# A nanobody against a protein adenylyltransferase

The target was a protein adenylyltransferase, or possibly one domain of it. The site combined a hydrophobic helical face with acidic side chains on the helix and neighbouring strands.

Target sequence: MEDMNKIIKILEEHMEELKKKYHVKELRLFGSFVRGEQRKKSDVDVLVEFEQPIGFFKFLELEEYLSKLLGIRVDLVSKKALKPRIGKHILKEAVRI

Starting nanobody: QVQLVESGGGLVQAGGSLRLSCAASGRTDDIYGMGWFRQAPGKEREFVAAIKWRRGIPYYADSVKGRFTISRDNAKNTVYLQMNSLKPEDTAVYYCAARERIYLDGRFKTSFYWGQGTQVTVSS

Structure prediction before any mutation:
């Protein structure tokens, strides 16, 4: 919970830049950090929804930017890439930033 | 170093299918995902498809979505591109790419490795 709250605070502080530079509509956290099951080397799982398509290279750039920002490896997942079954599971646990 | 070897290219008639393979060898422990790019004569290299290792989520360029399928075999460090309903505009050299991400004590290094390419020619 302490790790998750720190991640949320950092992302909130940078949300204006994320919206402007990367066309981010919404970010959510999911996975081990949300469940309190994270380990020292766990990735931070981030679900992103975009206002408009940004291209694959820009998507990877965003993933790297978030990783540098948090100091933790980020696994960025596009909401549009999710299959319905997996997406339902992720959305049930996801925490909105 | 990571080495990438593509195979499966060739000549096929429009409407046909091909399956590309790309095997990664060498120092593969930190490969985070692999994918395919292509370059047609007189054009810039463009993204085709990619798949991440961790969750196996595929990503596609709009021009191939619904026709191409990327898949992986983690045990062999290999990705496949199943190309169906091929069109003459799919003619290109197809390059395999691998993305390496290394994070150590807050230090980040990302590298891309490229194969030498395999020719795909789709005749009308």
């Amino acid at each position: 919970m302490e790790d998750m709250n720190k991640i949320i605070k950092i992302l909130e502080e940078h949300m204006e830049e994320l919206k402007k530079k990367y066309h981010v509509k919404e970010l959510r956290l999911f996975g081990s950090f949300v469940r309190g099951e994270q380990r020292k080397k766990s990735d931070v799982d981030v679900l992103v929804e975009f206002e408009q398509p940004i291209g694959f290279f820009k998507f990877l750039e965003l993933e790297e930017y978030l990783s540098k920002l948090l100091g933790i490896r980020v696994d960025l997942v596009s909401k549009k890439a999710l299959k319905p079954r997996i997406g339902k599971h992720i959305l049930k646990e996801a925490v909105r930033i | 170093q990571v080495q990438l070897v593509e195979s499966g290219g060739g000549l096929v008639q429009a409407g046909g299918s091909l399956r590309l393979s790309c095997a990664a060898s060498g120092r593969t422990d930190d490969i985070y995902g692999m994918g395919w790019f292509r370059q047609a004569p007189g054009k810039e290299r463009e993204f085709v498809a990619a798949i991440k290792w961790r969750r196996g989520i595929p990503y596609y360029a709009d021009s191939v979505k619904g026709r191409f399928t990327i898949s992986r075999d983690n045990a062999k460090n290999t990705v496949y591109l199943q190309m169906n309903s091929l069109k003459p505009e799919d003619t290109a050299v197809y390059y395999c790419a691998a993305r390496e991400r290394i994070y150590l004590d807050g230090r980040f290094k990302t590298s891309f490795y490229w194969g030498q390419g395999t020719q795909v020619t789709v005749s009308s």

Numbering runs sequentially along each chain, not by an antibody scheme. All structures and binding effects here came from prediction rather than measurement.

At the start, binder F47, A50 and Y59 surrounded target F56, while binder F37 and F112 rested on target F57 and L60, respectively. Basic residues of CDR2 and CDR3 faced the target's D43, D45, E63, E64 and D75. Each candidate was made from the best design so far, the parent, and compared with it.

## The acidic helix face and strands

With R99→I and F108→I in CDR3, the complex was predicted to be more stable. Position 99 traded salt bridges to target E63 and E64 for packing on F56 and L60, plausibly extending the hydrophobic contact. Position 108 kept target S67 and exchanged G71 for E64 and K68. Both changes were carried forward, though their contributions could not be separated.

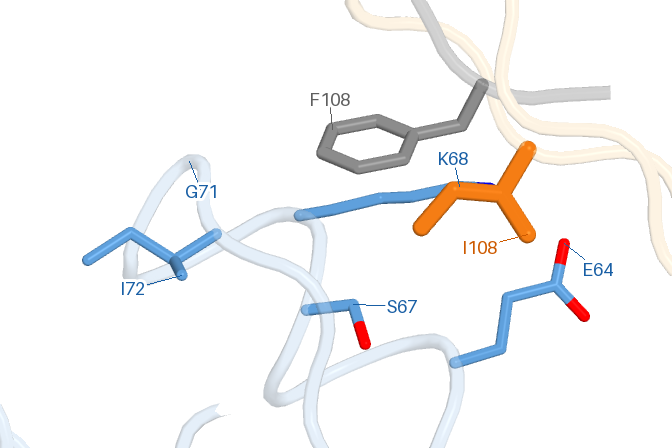
Binder F108→I near target E64, S67 and K68, with the old side chain gray, the new one orange and target residues blue. Throughout, dashed lines are the polar contacts of just the one model drawn; the text counts only contacts that most of the models share.

The R54→I variant roughly kept its predicted affinity. Salt bridges to target D43, D45 and D75 gave way to packing on D75 alone, while binder K65 gained a hydrogen bond to the target's K80 backbone. Those bridges apparently mattered less than their appearance suggested. The parent stayed.

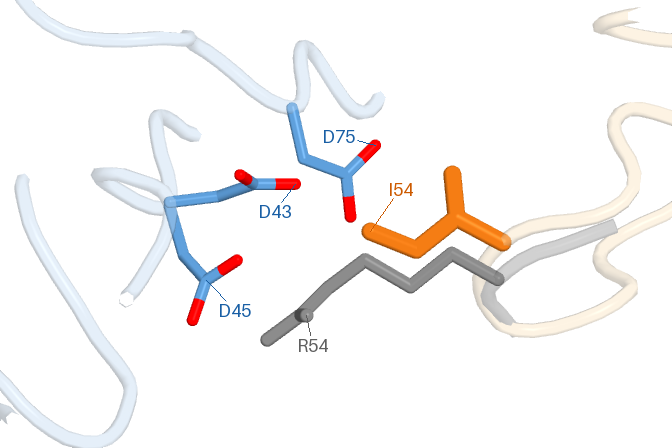
Binder R54→I beside target D43, D45 and D75.

In silico, Y32→M in CDR1 looked like an upgrade. The tyrosine had packed against and hydrogen-bonded to target E63, which methionine only grazed. Binder R101 and T110 gained contacts with target E64, so the benefit may have been indirect; the methionine's own contacts did not explain it. This candidate became the parent.

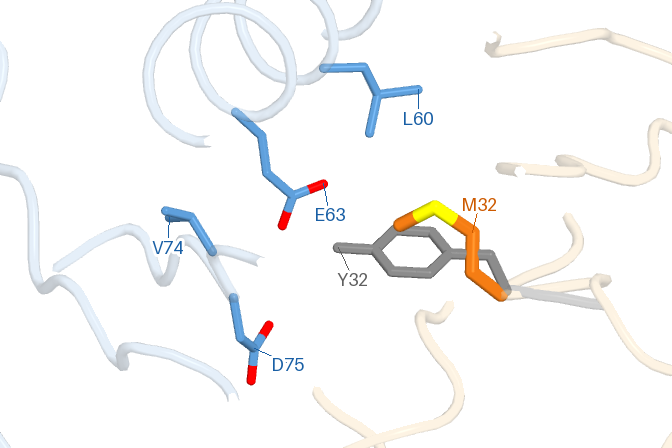
Binder Y32→M with target L60, E63, V74 and D75.

## CDR2 and CDR3 across the site

Given I57→S and R101→L, the modelled complex was far less stable. Serine gave up the packing on target V77 and A81. Leucine still touched target E64 but lost the salt bridge to E63 and the hydrogen bond to the L60 backbone. The nanobody also shifted, bringing its R54 near the like-charged target R73. Either change could have been responsible, and neither was kept.

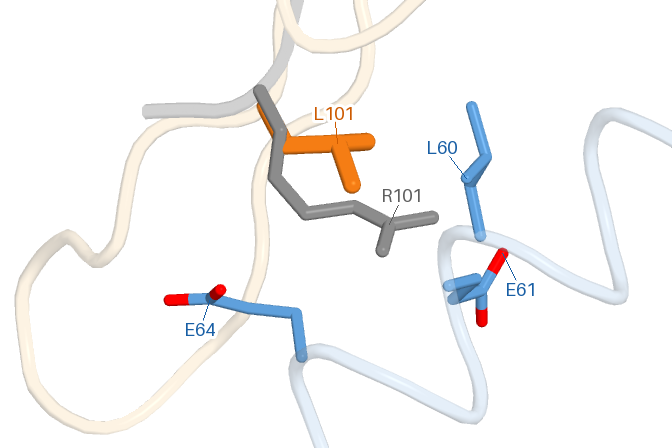
Binder R101→L near target L60, E61 and E64, with the old binder laid onto the new pose.

The candidate with R55→L, P58→E and D105→G gained predicted affinity. Leucine retained the packing on target F30 without the arginine's bridges to D45 and D75. Where proline had only brushed target A81, glutamate formed a salt bridge with K83. Position 105 made no lasting contact before or after. The new charge pair was an attractive explanation, but was never isolated. All three changes entered the parent.

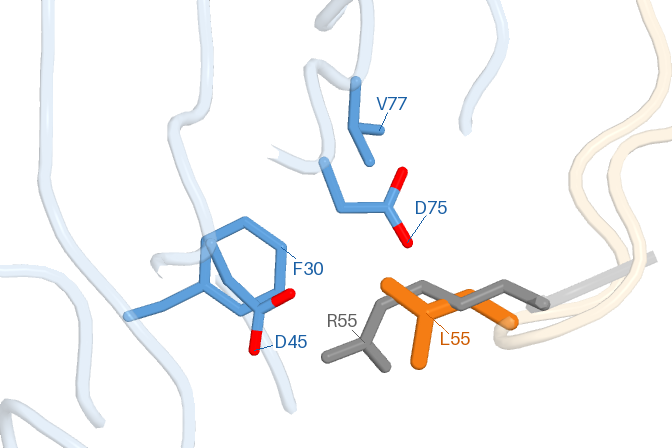
Binder R55→L with target F30, D45, D75 and V77.

Checked computationally, F112→M looked like a wash and was not adopted. Methionine held on to target F57 while losing L60, suggesting that an aromatic ring was dispensable here.

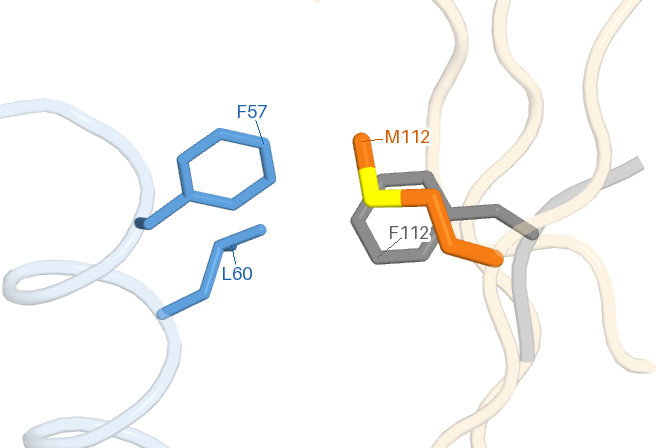
Binder F112→M beside target F57 and L60.

With R101→M, the complex was expected to be about as stable as before. The salt bridge to target E63 disappeared, but methionine packed on E63 and R73, and its backbone hydrogen-bonded to R73. Binder D30 also gained a bridge to target R73, so gains may have offset the loss. The parent retained arginine.

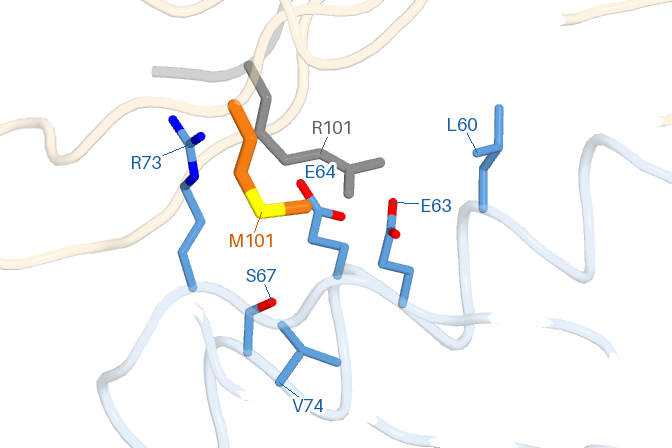
Binder R101→M among target E63, E64, S67 and R73.

The variant combining R54→W, I57→L and Y59→F lost much of its predicted affinity. Tryptophan packed on target D45 and D75 without salt bridges, and binder K52 lost its own bridge to D75. Leucine touched target V77 and A81. Phenylalanine stayed against target F56 and F59, but lost A81 and, lacking a hydroxyl, the hydrogen bond to the L76 backbone. Since position 54 had earlier tolerated isoleucine, the missing hydroxyl or tryptophan's bulk seemed likelier causes than the lost charge.

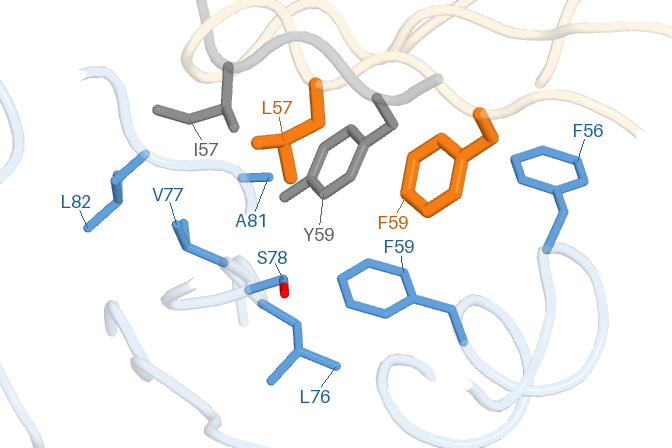
Binder Y59→F and I57→L with target F56, F59, L76, V77 and A81.

Modelled together, R101→M and F112→M looked no better or worse than the parent, which stayed. Position 101 again exchanged its bridge to target E63 for contacts with R73, and position 112 this time reached both target F57 and L60. Two individually neutral changes remained neutral in combination.

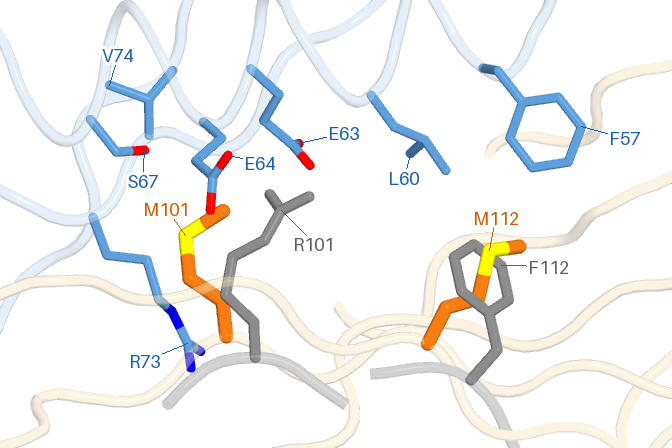
Binder R101→M and F112→M near target F57, L60, E63 and R73.

## The aromatic patch and its rim

Once the binder acquired I57→V and F112→P, the predicted complex was less stable. Valine maintained contact with target V77 and added A81, whereas proline left target F57 and L60 altogether. That lost packing was the more obvious suspect, although the changes came as a pair.

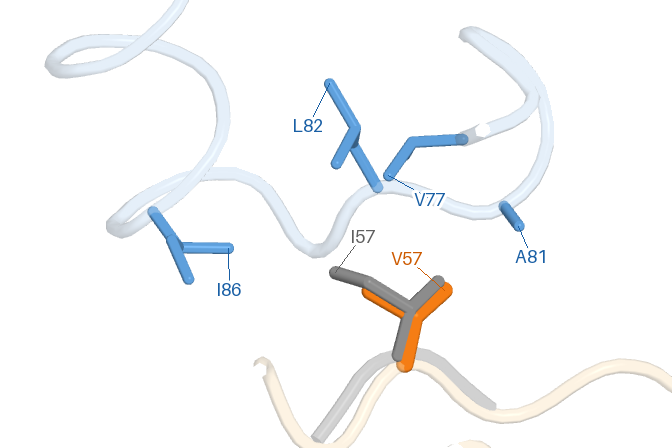
Binder I57→V beside target V77, A81, L82 and I86.

The A50→I and Y59→R candidate suffered a large drop in computed affinity. Isoleucine touched target F56, as alanine had. Arginine kept only target F59, giving up F56, A81 and the L76 backbone bond. A flexible, charged chain was probably a poor substitute for a ring on this nonpolar surface, though extra bulk at position 50 may also have hurt.

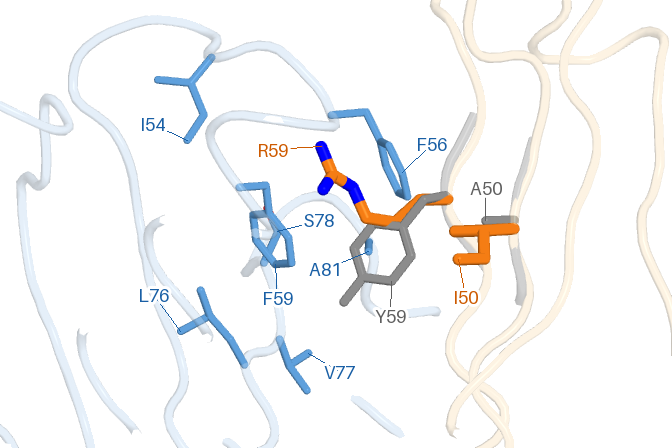
Binder Y59→R and A50→I with target F56, F59, L76 and A81.

In the model, Y103→S made little difference and was left behind. Serine lost the tyrosine's packing on target I72 and R73, implying that this loop contact contributed little.

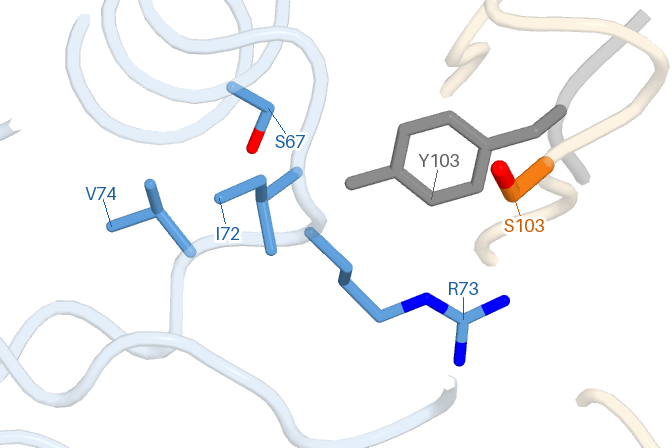
Binder Y103→S near target I72 and R73.

With Y59→H and I108→Y, the complex was predicted to be much less stable. Histidine retained target F56 but lost F59, A81 and the L76 hydrogen bond. The new tyrosine at 108 kept target S67 and swapped E64 for I72 and R73. Its wider reach along the rim apparently could not compensate, if it helped at all.

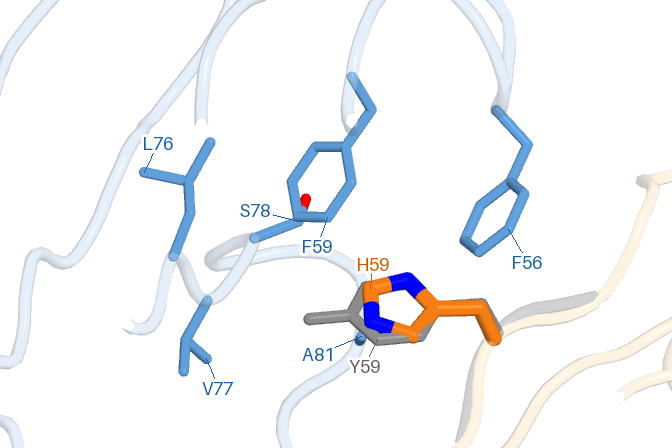
Binder Y59→H among target F56, F59, L76 and A81.

The F112→H variant lost predicted affinity. Histidine parted from target F57 and scarcely reached L60. As a lone change, it suggested that a polar ring served this hydrophobic spot less well than methionine's nonpolar chain had.

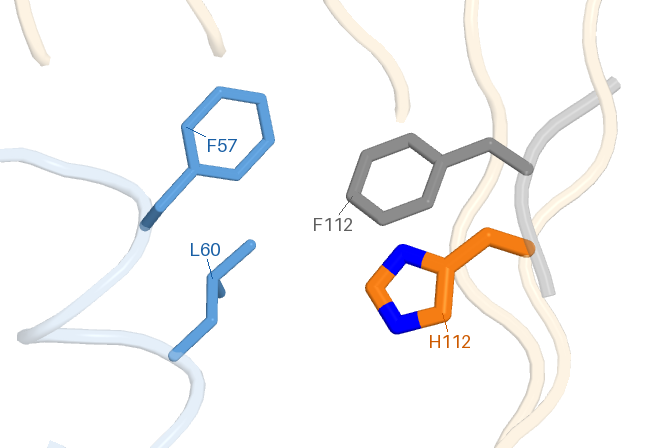
Binder F112→H beside target F57 and L60.

Evaluated in silico, I57→Y with Y59→I looked like a major downgrade. Tyrosine at 57 kept target V77 and picked up F59 and A81, while isoleucine at 59 touched only target F56. Moving the ring thus recovered some packing but not the bond to the target's L76 backbone, hinting that its exact placement mattered.

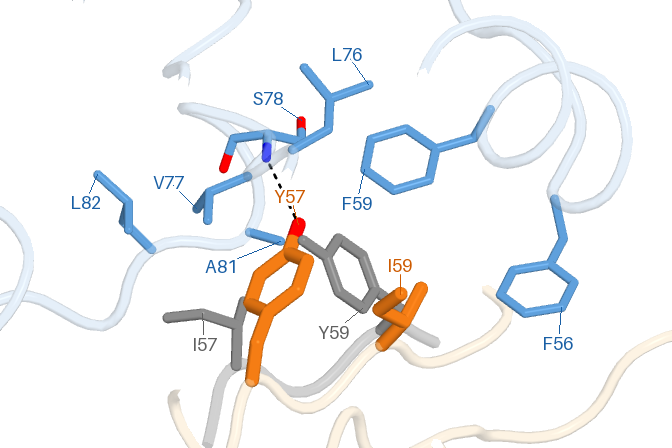
Binder Y59→I and I57→Y with target F56, F59, L76, V77 and A81.

Given F112→L, the modelled complex was about as stable as the parent, which was retained. Leucine covered target F57 and L60 as phenylalanine had. Every tolerated residue at this position was hydrophobic and reached target F57.

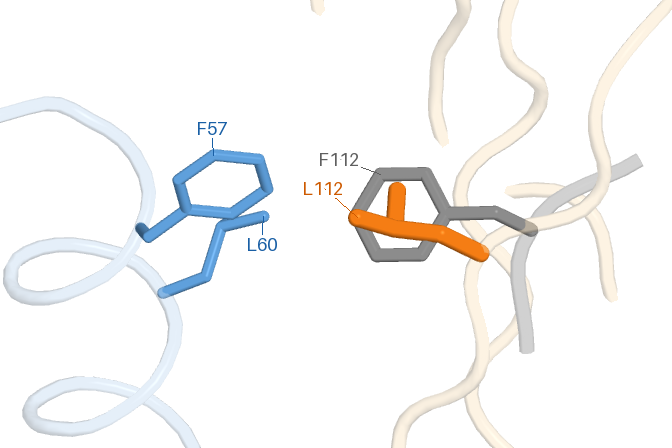
Binder F112→L against target F57 and L60.

## Between helix and strand

The K52→L, I108→K and T110→H variant lost a great deal of predicted affinity. Binder K52 had bridged target E63 and D75 and hydrogen-bonded to the L76 backbone; leucine merely grazed target F56. Lysine at 108 exchanged packing on target E64 and S67 for contacts including a bridge to D43, while binder R54 lost its bridge there. Histidine at 110 kept a hydrogen bond to target E64 and added L60 and E63. Losing K52 plausibly outweighed these additions, but it was never changed alone.

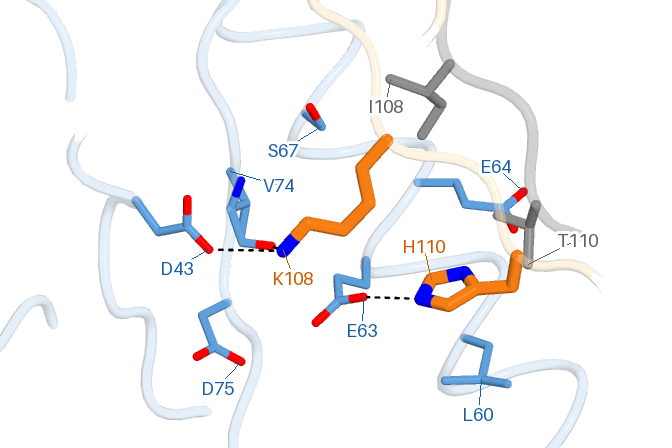
Binder I108→K and T110→H near target D43, L60, E63, E64 and S67.

## The whole interface

The best design carried Y32→M, R55→L, P58→E, R99→I, D105→G and F108→I, and was predicted to bind far better than the start, with a confidently modelled interface.

Final nanobody: QVQLVESGGGLVQAGGSLRLSCAASGRTDDIMGMGWFRQAPGKEREFVAAIKWRLGIEYYADSVKGRFTISRDNAKNTVYLQMNSLKPEDTAVYYCAAIERIYLGGRIKTSFYWGQGTQVTVSS

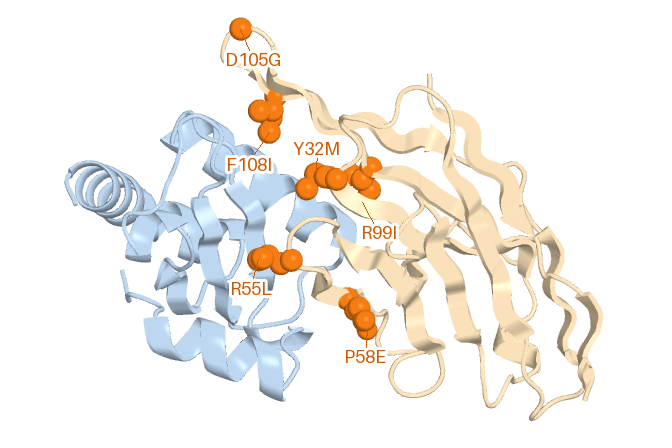
The final complex, with the target pale blue, the binder pale orange and side chains that differ from the start as orange spheres.

The predictions favored hydrophobic cover over target F56, F57 and L60, supplied by binder F37, F47, A50, I99 and a nonpolar residue at 112, where phenylalanine, leucine and methionine all served. They also favored keeping binder Y59 and K52, both hydrogen-bonded to the target's L76 backbone. Every candidate replacing either fared far worse, although each carried other changes too.

Around that centre, the favored design had methionine at binder position 32, aliphatic residues at 55, 57 and 108, and glutamate at 58 facing target K83. The acidic surface did not demand a positive partner everywhere: binder R54 and R101 were individually replaceable, as was Y103. The models argued against histidine at 112, probably proline there too, against stripping I57 and R101 together, and against trading the contacts of Y59 or K52 for new ones at the rim.